# Side-chain substitutions in a nanobody against a heavy-metal-associated domain

The surface this nanobody (VHH) covered consisted of one face of a helix, the loop leading into it, and the end of another helix with its adjoining loop. It belonged to a heavy-metal-associated domain-containing protein from Neglectibacter, and the sequence here may be just one domain of that protein. All structures and effects on binding below were computed, not measured.

Target: MFGKKDRQEIKIGINGMHCEMCSARMQKAFLDAKGVLKAEVSLSDKCADIVYDAGKISAKDLKNIVTETGYEPV

Starting nanobody: QVKLEESGGGLVQAGGSLRLSCAASERPSNLYAMAWFRQAPGAEREFVAVIDWITDIAYYADSVKGRFTISRDNAKVTVYLQMNNLKREDTAVYFCAVATSPEAGFRPEDYDYWGQGTQVTVSS

Co-folded model of the target and the binder:
């Protein structure tokens, strides 16, 4: 597992966030994950913009974080 | 099942302070938030404050910002409401509530367990 940081960006749609408590909880879940470099969750746009190291975490893993937090990735 | 017990209500003069407590009888399996709501005579139950149990972030109704502070003791599954600079308009029955859904926000309908309420009366 030696290698350079594999920086990628993804926008994930998210259903089920209805207030700023929801979006704050979602953002914390992303930022706590190993391999996530930046995460910006938008309640109004119902999405998250994530910068991540693809060598440490996959896009599928990021969508699983949404489900595990209690929301629905789209 | 989960029961909520509020305490600390009473009669206080305007400008005074009170501290409310609410303890849950047991930890709910999906504890997302604990909140305070209030209901004045003839009014609907309105949001006062909530603390997100996951992030530890507090949120307040505009009418109480800067005067009320919500806090928690996670080990005791207990939430507190420090009420300062009380006004006559704060007179109400105060209810503790627990949300067990991650979609819960600031509406009474979002909360699954409720206490019986504690009366706060602010005199002139």
């Amino acid at each position: 597992m030696f290698g350079k940081k594999d920086r990628q960006e993804i926008k994930i749609g998210i259903n089920g966030m209805h207030c700023e408590m929801c979006s704050a909880r979602m953002q914390k879940a992303f930022l706590d994950a190993k391999g996530v470099l930046k995460a910006e969750v938008s309640l109004s746009d119902k999405c998250a913009d994530i910068v991540y190291d693809a060598g440490k975490i996959s896009a599928k893993d990021l969508k699983n974080i949404v489900t595990e937090t209690g929301y629905e990735p789209v | 099942q989960v029961k909520l017990e509020e305490s600390g209500g009473g009669l206080v003069q305007a400008g005074g302070s009170l501290r409310l407590s609410c303890a849950a009888s047991e930890r709910p399996s999906n504890l997302y938030a604990m909140a305070w709501f209030r209901q004045a005579p003839g009014a609907e139950r309105e949001f006062v404050a909530v603390i997100d149990w996951i992030t530890d972030i507090a949120y307040y109704a505009d009418s109480v910002k800067g005067r009320f502070t919500i806090s928690r003791d996670n080990a005791k599954v207990t939430v507190y409401l420090q009420m300062n600079n009380l006004k006559r308009e704060d007179t109400a029955v105060y209810f503790c509530a627990v949300a067990t859904s991650p979609e819960a926000g600031f509406r009474p309908e979002d909360y699954d367990y409720w206490g019986q309420g504690t009366q706060v009366t602010v005199s002139s």

Positions are numbered sequentially along each chain, with no antibody scheme. The target's helical face included E20, M21, R25 and K28, with G16, H18, C19, G70 and Y71 in nearby loops. In the starting model, the binder's D52 formed a salt bridge with R25, while its CDR3 reached across to those loops.

## 1. Y32I/A33L

With Y32I/A33L in CDR1, the binder likely ranked above the starting design. Binder Y32 had rested against target R25, which isoleucine only grazed. Next door, A33 had hardly reached target M21, whereas leucine settled against it. Better burial of that greasy methionine is a plausible explanation, although neither substitution was tried alone. Both were carried forward.

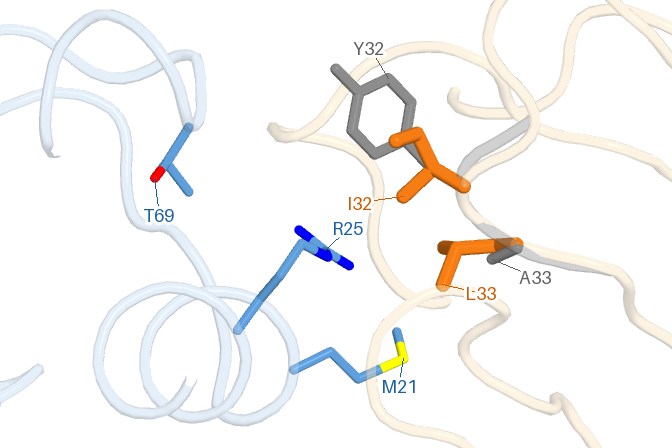
Y32I/A33L near target M21, R25 and T69, with old side chains in gray, new ones in orange and target residues in blue. In every panel, a dashed line is a polar contact in that particular model; the discussion ignores those that don't recur across predictions.

## 2. I54F/F106Y

Applied to this binder, I54F/F106Y was predicted to benefit binding. In CDR2, I54 had touched only target R25, but phenylalanine extended along the helix to K28 and A29. A flat ring suits the hydrocarbon stretches of arginine and lysine. In CDR3, Y106 preserved the contact with target M21 and added a hydrogen bond to E20, which phenylalanine cannot make. Either change could have helped, and the pair joined the best design so far.

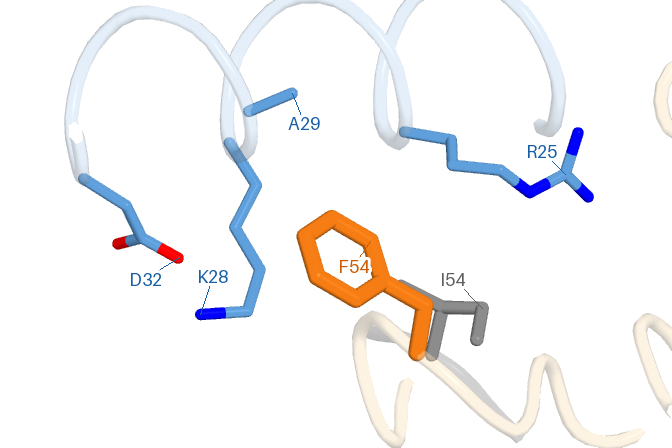
I54F beside target R25, K28, A29 and D32.

## 3. Y59T

Compared with the best design so far, the binder carrying Y59T showed a large loss of predicted affinity. The CDR2 tyrosine had lain across target E20 and M21, while threonine only brushed M21. The hydrogen bonds from binder E103 to target H18 and from binder Y106 to target E20 also vanished, suggesting that the ring helped hold the wider interface in place. Y59 stayed.

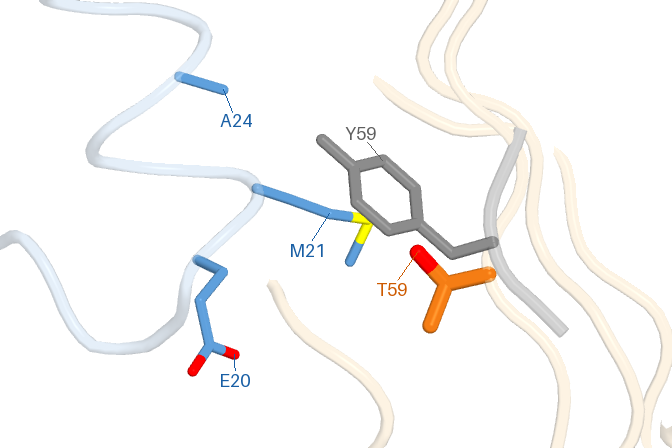
Y59T beside target E20, M21 and A24.

## 4. T55S/E103K

With T55S/E103K engineered in, the binder was expected to be a much looser partner. In CDR2, T55 had leaned on target R25 and K28, but serine, lacking the methyl group, kept only a faint touch on K28. In CDR3, E103 had contacted target G16 and H18 and hydrogen-bonded to the latter. Lysine still met H18, without the bond. Lost packing and the charge reversal were both possible causes, and neither substitution was kept.

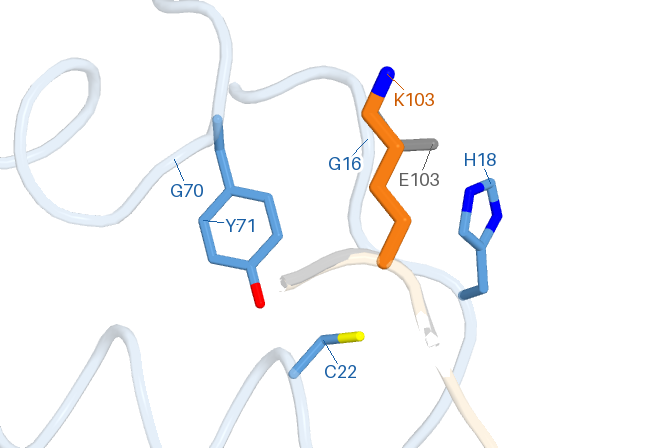
E103K among target G16, H18, C22, G70 and Y71.

## 5. E103L/Y106S

In silico, E103L/Y106S lowered affinity sharply. The variant could not be placed reliably on the target, so its contacts were unknown. Leucine could not reproduce the hydrogen bond from binder E103 to target H18, and serine lacked the ring with which Y106 covered target M21 and reached E20. Weakening both CDR3 contacts together may have been too much. The pair was dropped.

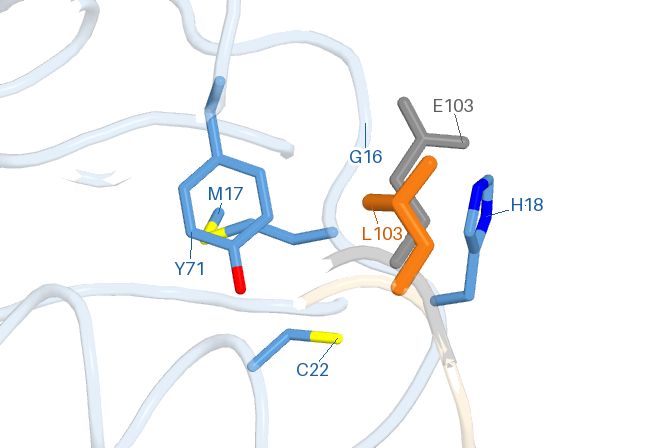
E103L, laid onto the earlier design's pose, near target G16, M17, H18, C22 and Y71.

## 6. F54W/A104L

F54W/A104L, placed in the best design so far, shifted predicted binding very unfavorably. Again, no dependable bound arrangement emerged. Binder F54 had fitted along target R25, K28 and A29, while A104 in CDR3 sat just within reach of target C19, M21 and C22. Both replacements added bulk, so crowding was possible at either site. Neither was retained.

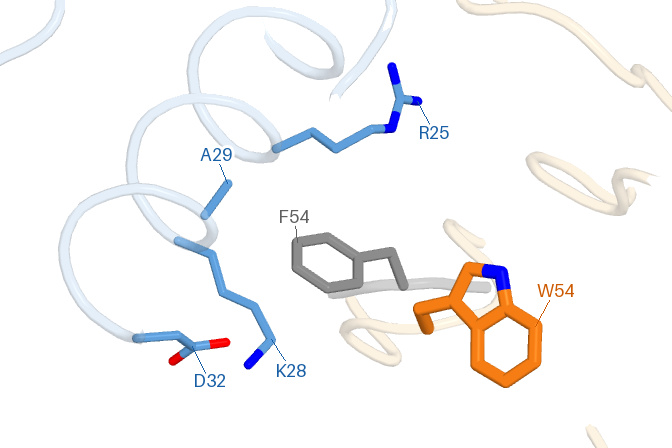
F54W, laid onto the earlier design's pose, near target R25, K28, A29 and D32.

## 7. F54E/Y59M

With F54E/Y59M, the binder likely ranked far below the best design so far. Glutamate might seem a natural match for target R25 and K28, yet it made no consistent contact where phenylalanine had lain. Methionine maintained Y59's contacts with target E20 and M21. Elsewhere in CDR2, I57 picked up target A24 and K28 while T55 lost R25, hinting that the loop had shifted. Losing the ring at 54 was the more visible damage, though methionine could have contributed. Both were discarded.

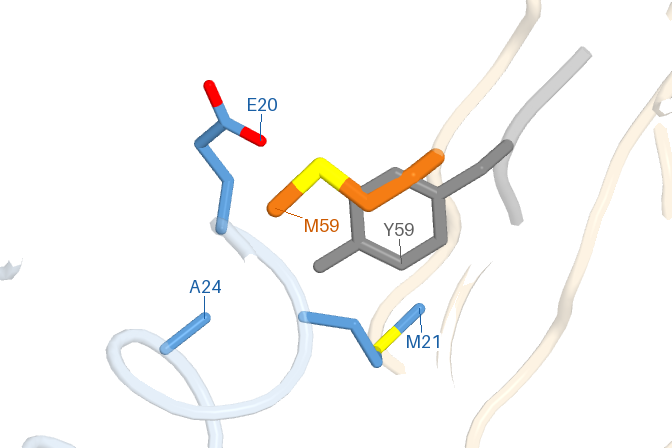
Y59M beside target E20, M21 and A24.

## 8. E103A

Applied alone, E103A was predicted to be about neutral for binding. Alanine gave up the contact with target G16 and the hydrogen bond to H18, retaining only a glancing touch on the histidine. That bond was apparently worth little overall, perhaps because pairing a charged group costs it favorable contact with water. Its loss alone therefore seemed unlikely to explain designs 4 and 5. E103 remained.

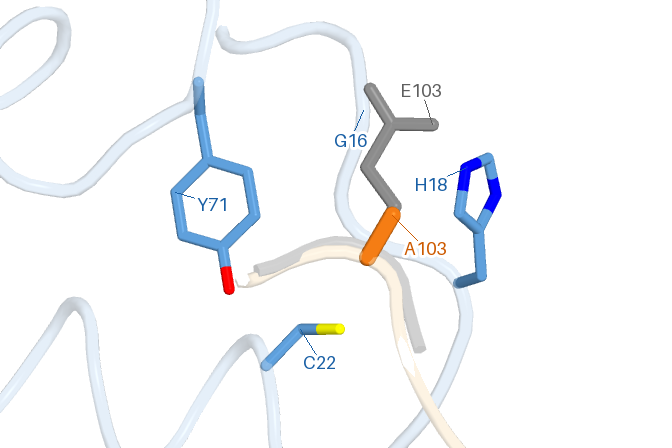
E103A near target G16, H18, C22 and Y71.

## 9. P102A

Relative to the best design so far, the binder carrying P102A showed a gain in predicted affinity. This CDR3 position kept the same contacts: backbone hydrogen bonds to target R25 and Y71, and packing against G70 and Y71. The differences appeared nearby, where binder E103 now met target Y71 and binder Y106 met target C19. Removing proline's ring constraint may have let the loop settle more closely. P102A was carried forward.

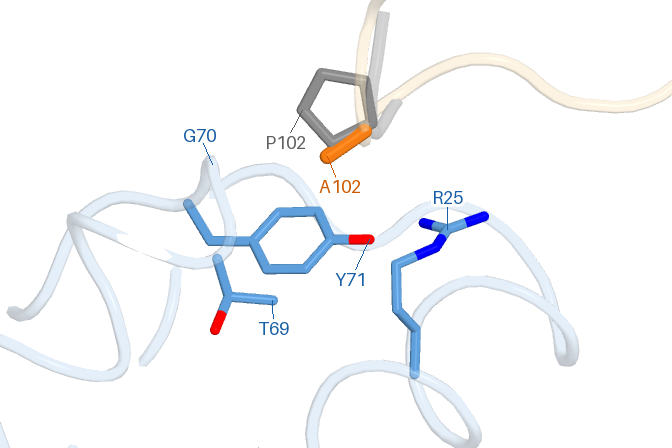
P102A beside target R25, T69, G70 and Y71.

## 10. E103Y/Y106F

With E103Y/Y106F built in, the binder was expected to be a looser partner. Y103 still lay against target G16 and Y71 but lost H18 altogether. F106 held on to target M21 while giving up C19 and E20, including the hydrogen bond. This was consistent with a useful role for the hydroxyl at 106, though the simultaneous change at 103 prevented a firm assignment. Neither was adopted.

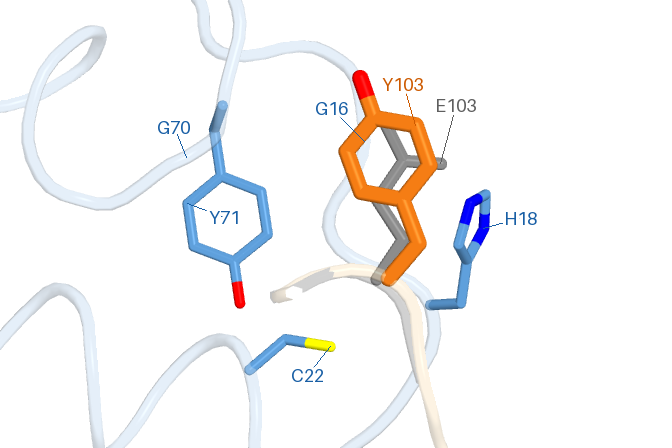
E103Y among target G16, H18, C22, G70 and Y71.

## 11. A102T/G105V

In silico, A102T/G105V greatly reduced affinity, and the modelled complex was too uncertain to read contacts from. Binder A102 had held its backbone against target R25 and Y71, while G105 skimmed target C19 and M21. Threonine and valine both branch close to the backbone, so either might have crowded the interface or distorted CDR3. Both were left behind.

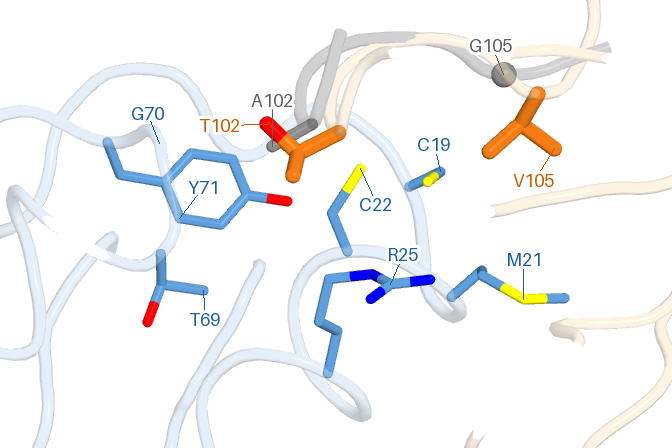
A102T/G105V near target C19, M21, C22, R25, T69, G70 and Y71.

## 12. Y59K/A104M

Y59K/A104M, introduced into the best design so far, moved predicted binding strongly in the unfavorable direction. No trustworthy binding mode was found. Lysine could in principle have paired with target E20, but it removed the ring covering E20 and M21. Methionine put a long side chain where binder A104 had sat near target C19, M21 and C22. Designs 3 and 6 made both changes suspect, and neither was kept.

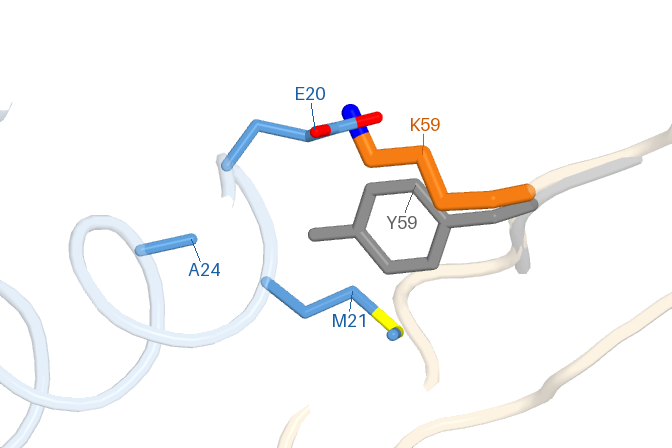
Y59K, laid onto the earlier design's pose, near target E20, M21 and A24.

## 13. E103D

With E103D, the binder likely ranked below the best design so far. Aspartate, one carbon shorter, still touched target H18 but lost the hydrogen bond and the contacts with G16 and Y71. Binder Y106 also slipped off target C19. This undid the contacts gained with P102A, which may explain why aspartate cost something when alanine, tried before that substitution, had not. Glutamate stayed.

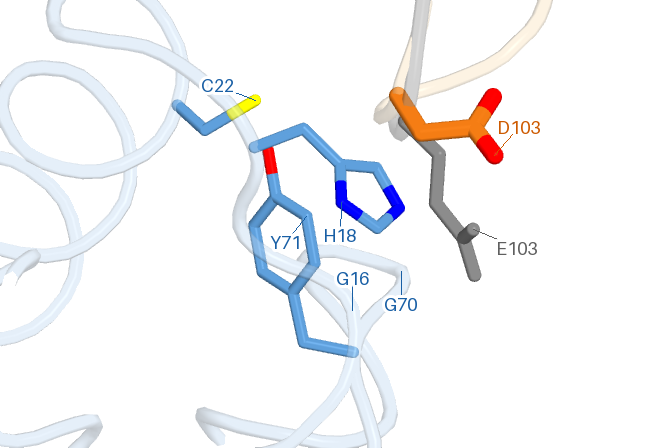
E103D among target G16, H18, C22, G70 and Y71.

## 14. F54D

Applied to this binder, F54D was predicted to be detrimental to binding. Aspartate only skirted target R25 and K28, formed no salt bridge and lost A29. Together with design 7, this suggested that the patch rewarded coverage of its hydrocarbon surface more than an opposite charge. F54 was retained.

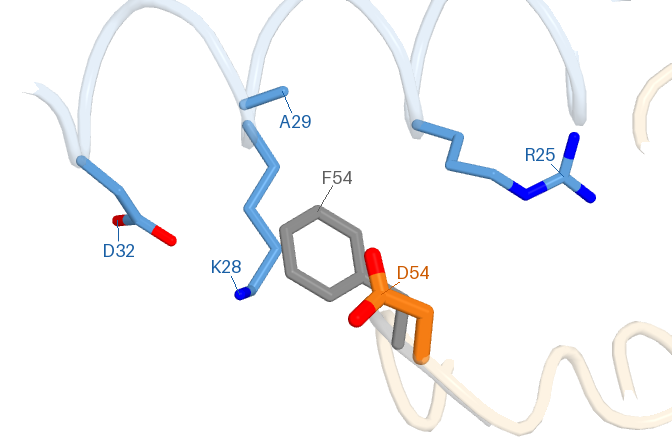
F54D beside target R25, K28, A29 and D32.

## 15. F54Y

Against the best design so far, the binder carrying F54Y showed essentially no change in predicted affinity. Tyrosine preserved the ring contacts with target R25, K28 and A29 and added a hydrogen bond to D32. That bond may simply have replaced equally good ones with water. Phenylalanine remained in place.

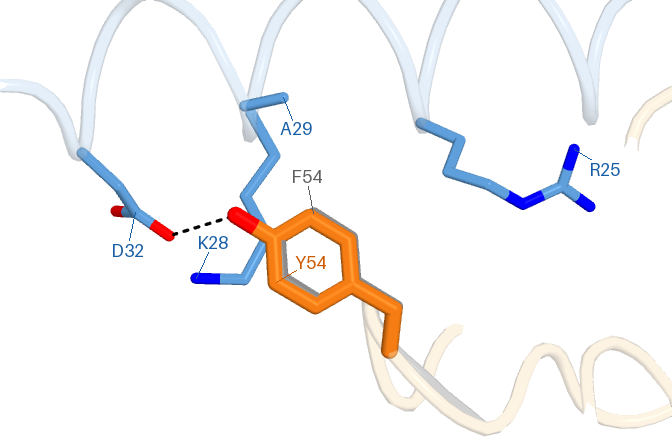
F54Y beside target R25, K28, A29 and D32.

## 16. G105A

With G105A engineered in, the binder was expected to hold the target more loosely. Glycine had only brushed target C19 and M21. Alanine pressed against C19, but neighboring binder Y106 lost its own contact with that cysteine. The added methyl may have displaced the tyrosine or disfavored a backbone shape that glycine allowed. It was not adopted.

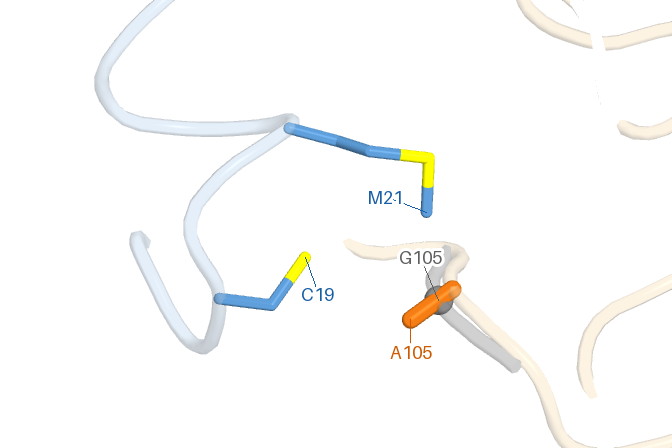
G105A beside target C19 and M21.

## What this target wants from a binder

The best design overall was design 9, carrying Y32I/A33L/I54F/P102A/F106Y. Its interface was modelled with confidence, and its predicted binding ranked far above that of the start.

Final nanobody: QVKLEESGGGLVQAGGSLRLSCAASERPSNLILMAWFRQAPGAEREFVAVIDWFTDIAYYADSVKGRFTISRDNAKVTVYLQMNNLKREDTAVYFCAVATSAEAGYRPEDYDYWGQGTQVTVSS

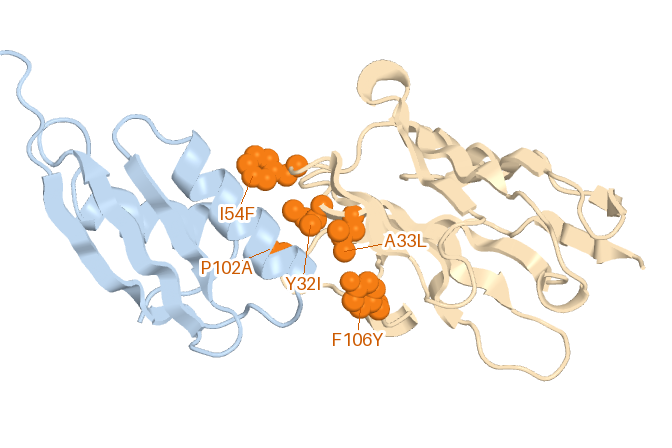
The whole final complex, with the target in pale blue, the binder in pale orange and side chains that differ from the start as orange spheres.

The predictions favored surrounding target M21 with hydrophobic and aromatic side chains: binder L33, V50, Y59 and Y106. Tyrosine suited both 59 and 106, with the latter also hydrogen-bonding to target E20. Along target R25, K28 and A29, they favored phenylalanine or tyrosine at binder position 54. Binder I32 and T55 also lay against R25, and D52 supplied its salt bridge, although D52 and V50 were never varied.

At the target's loops, the predictions favored a compact CDR3: alanine at 102 with its backbone bonded to R25 and Y71, alanine at 104, and glycine at 105. Glutamate at 103 was a good choice facing target H18, though alanine matched it while 102 was still proline.

The clearest things to avoid were threonine at 59, an acid at 54, aspartate at 103 and even a methyl group at 105. Bulk at 104 also looked risky, but was only tried alongside other substitutions. An extra hydrogen bond or a complementary charge did not by itself guarantee better predicted binding.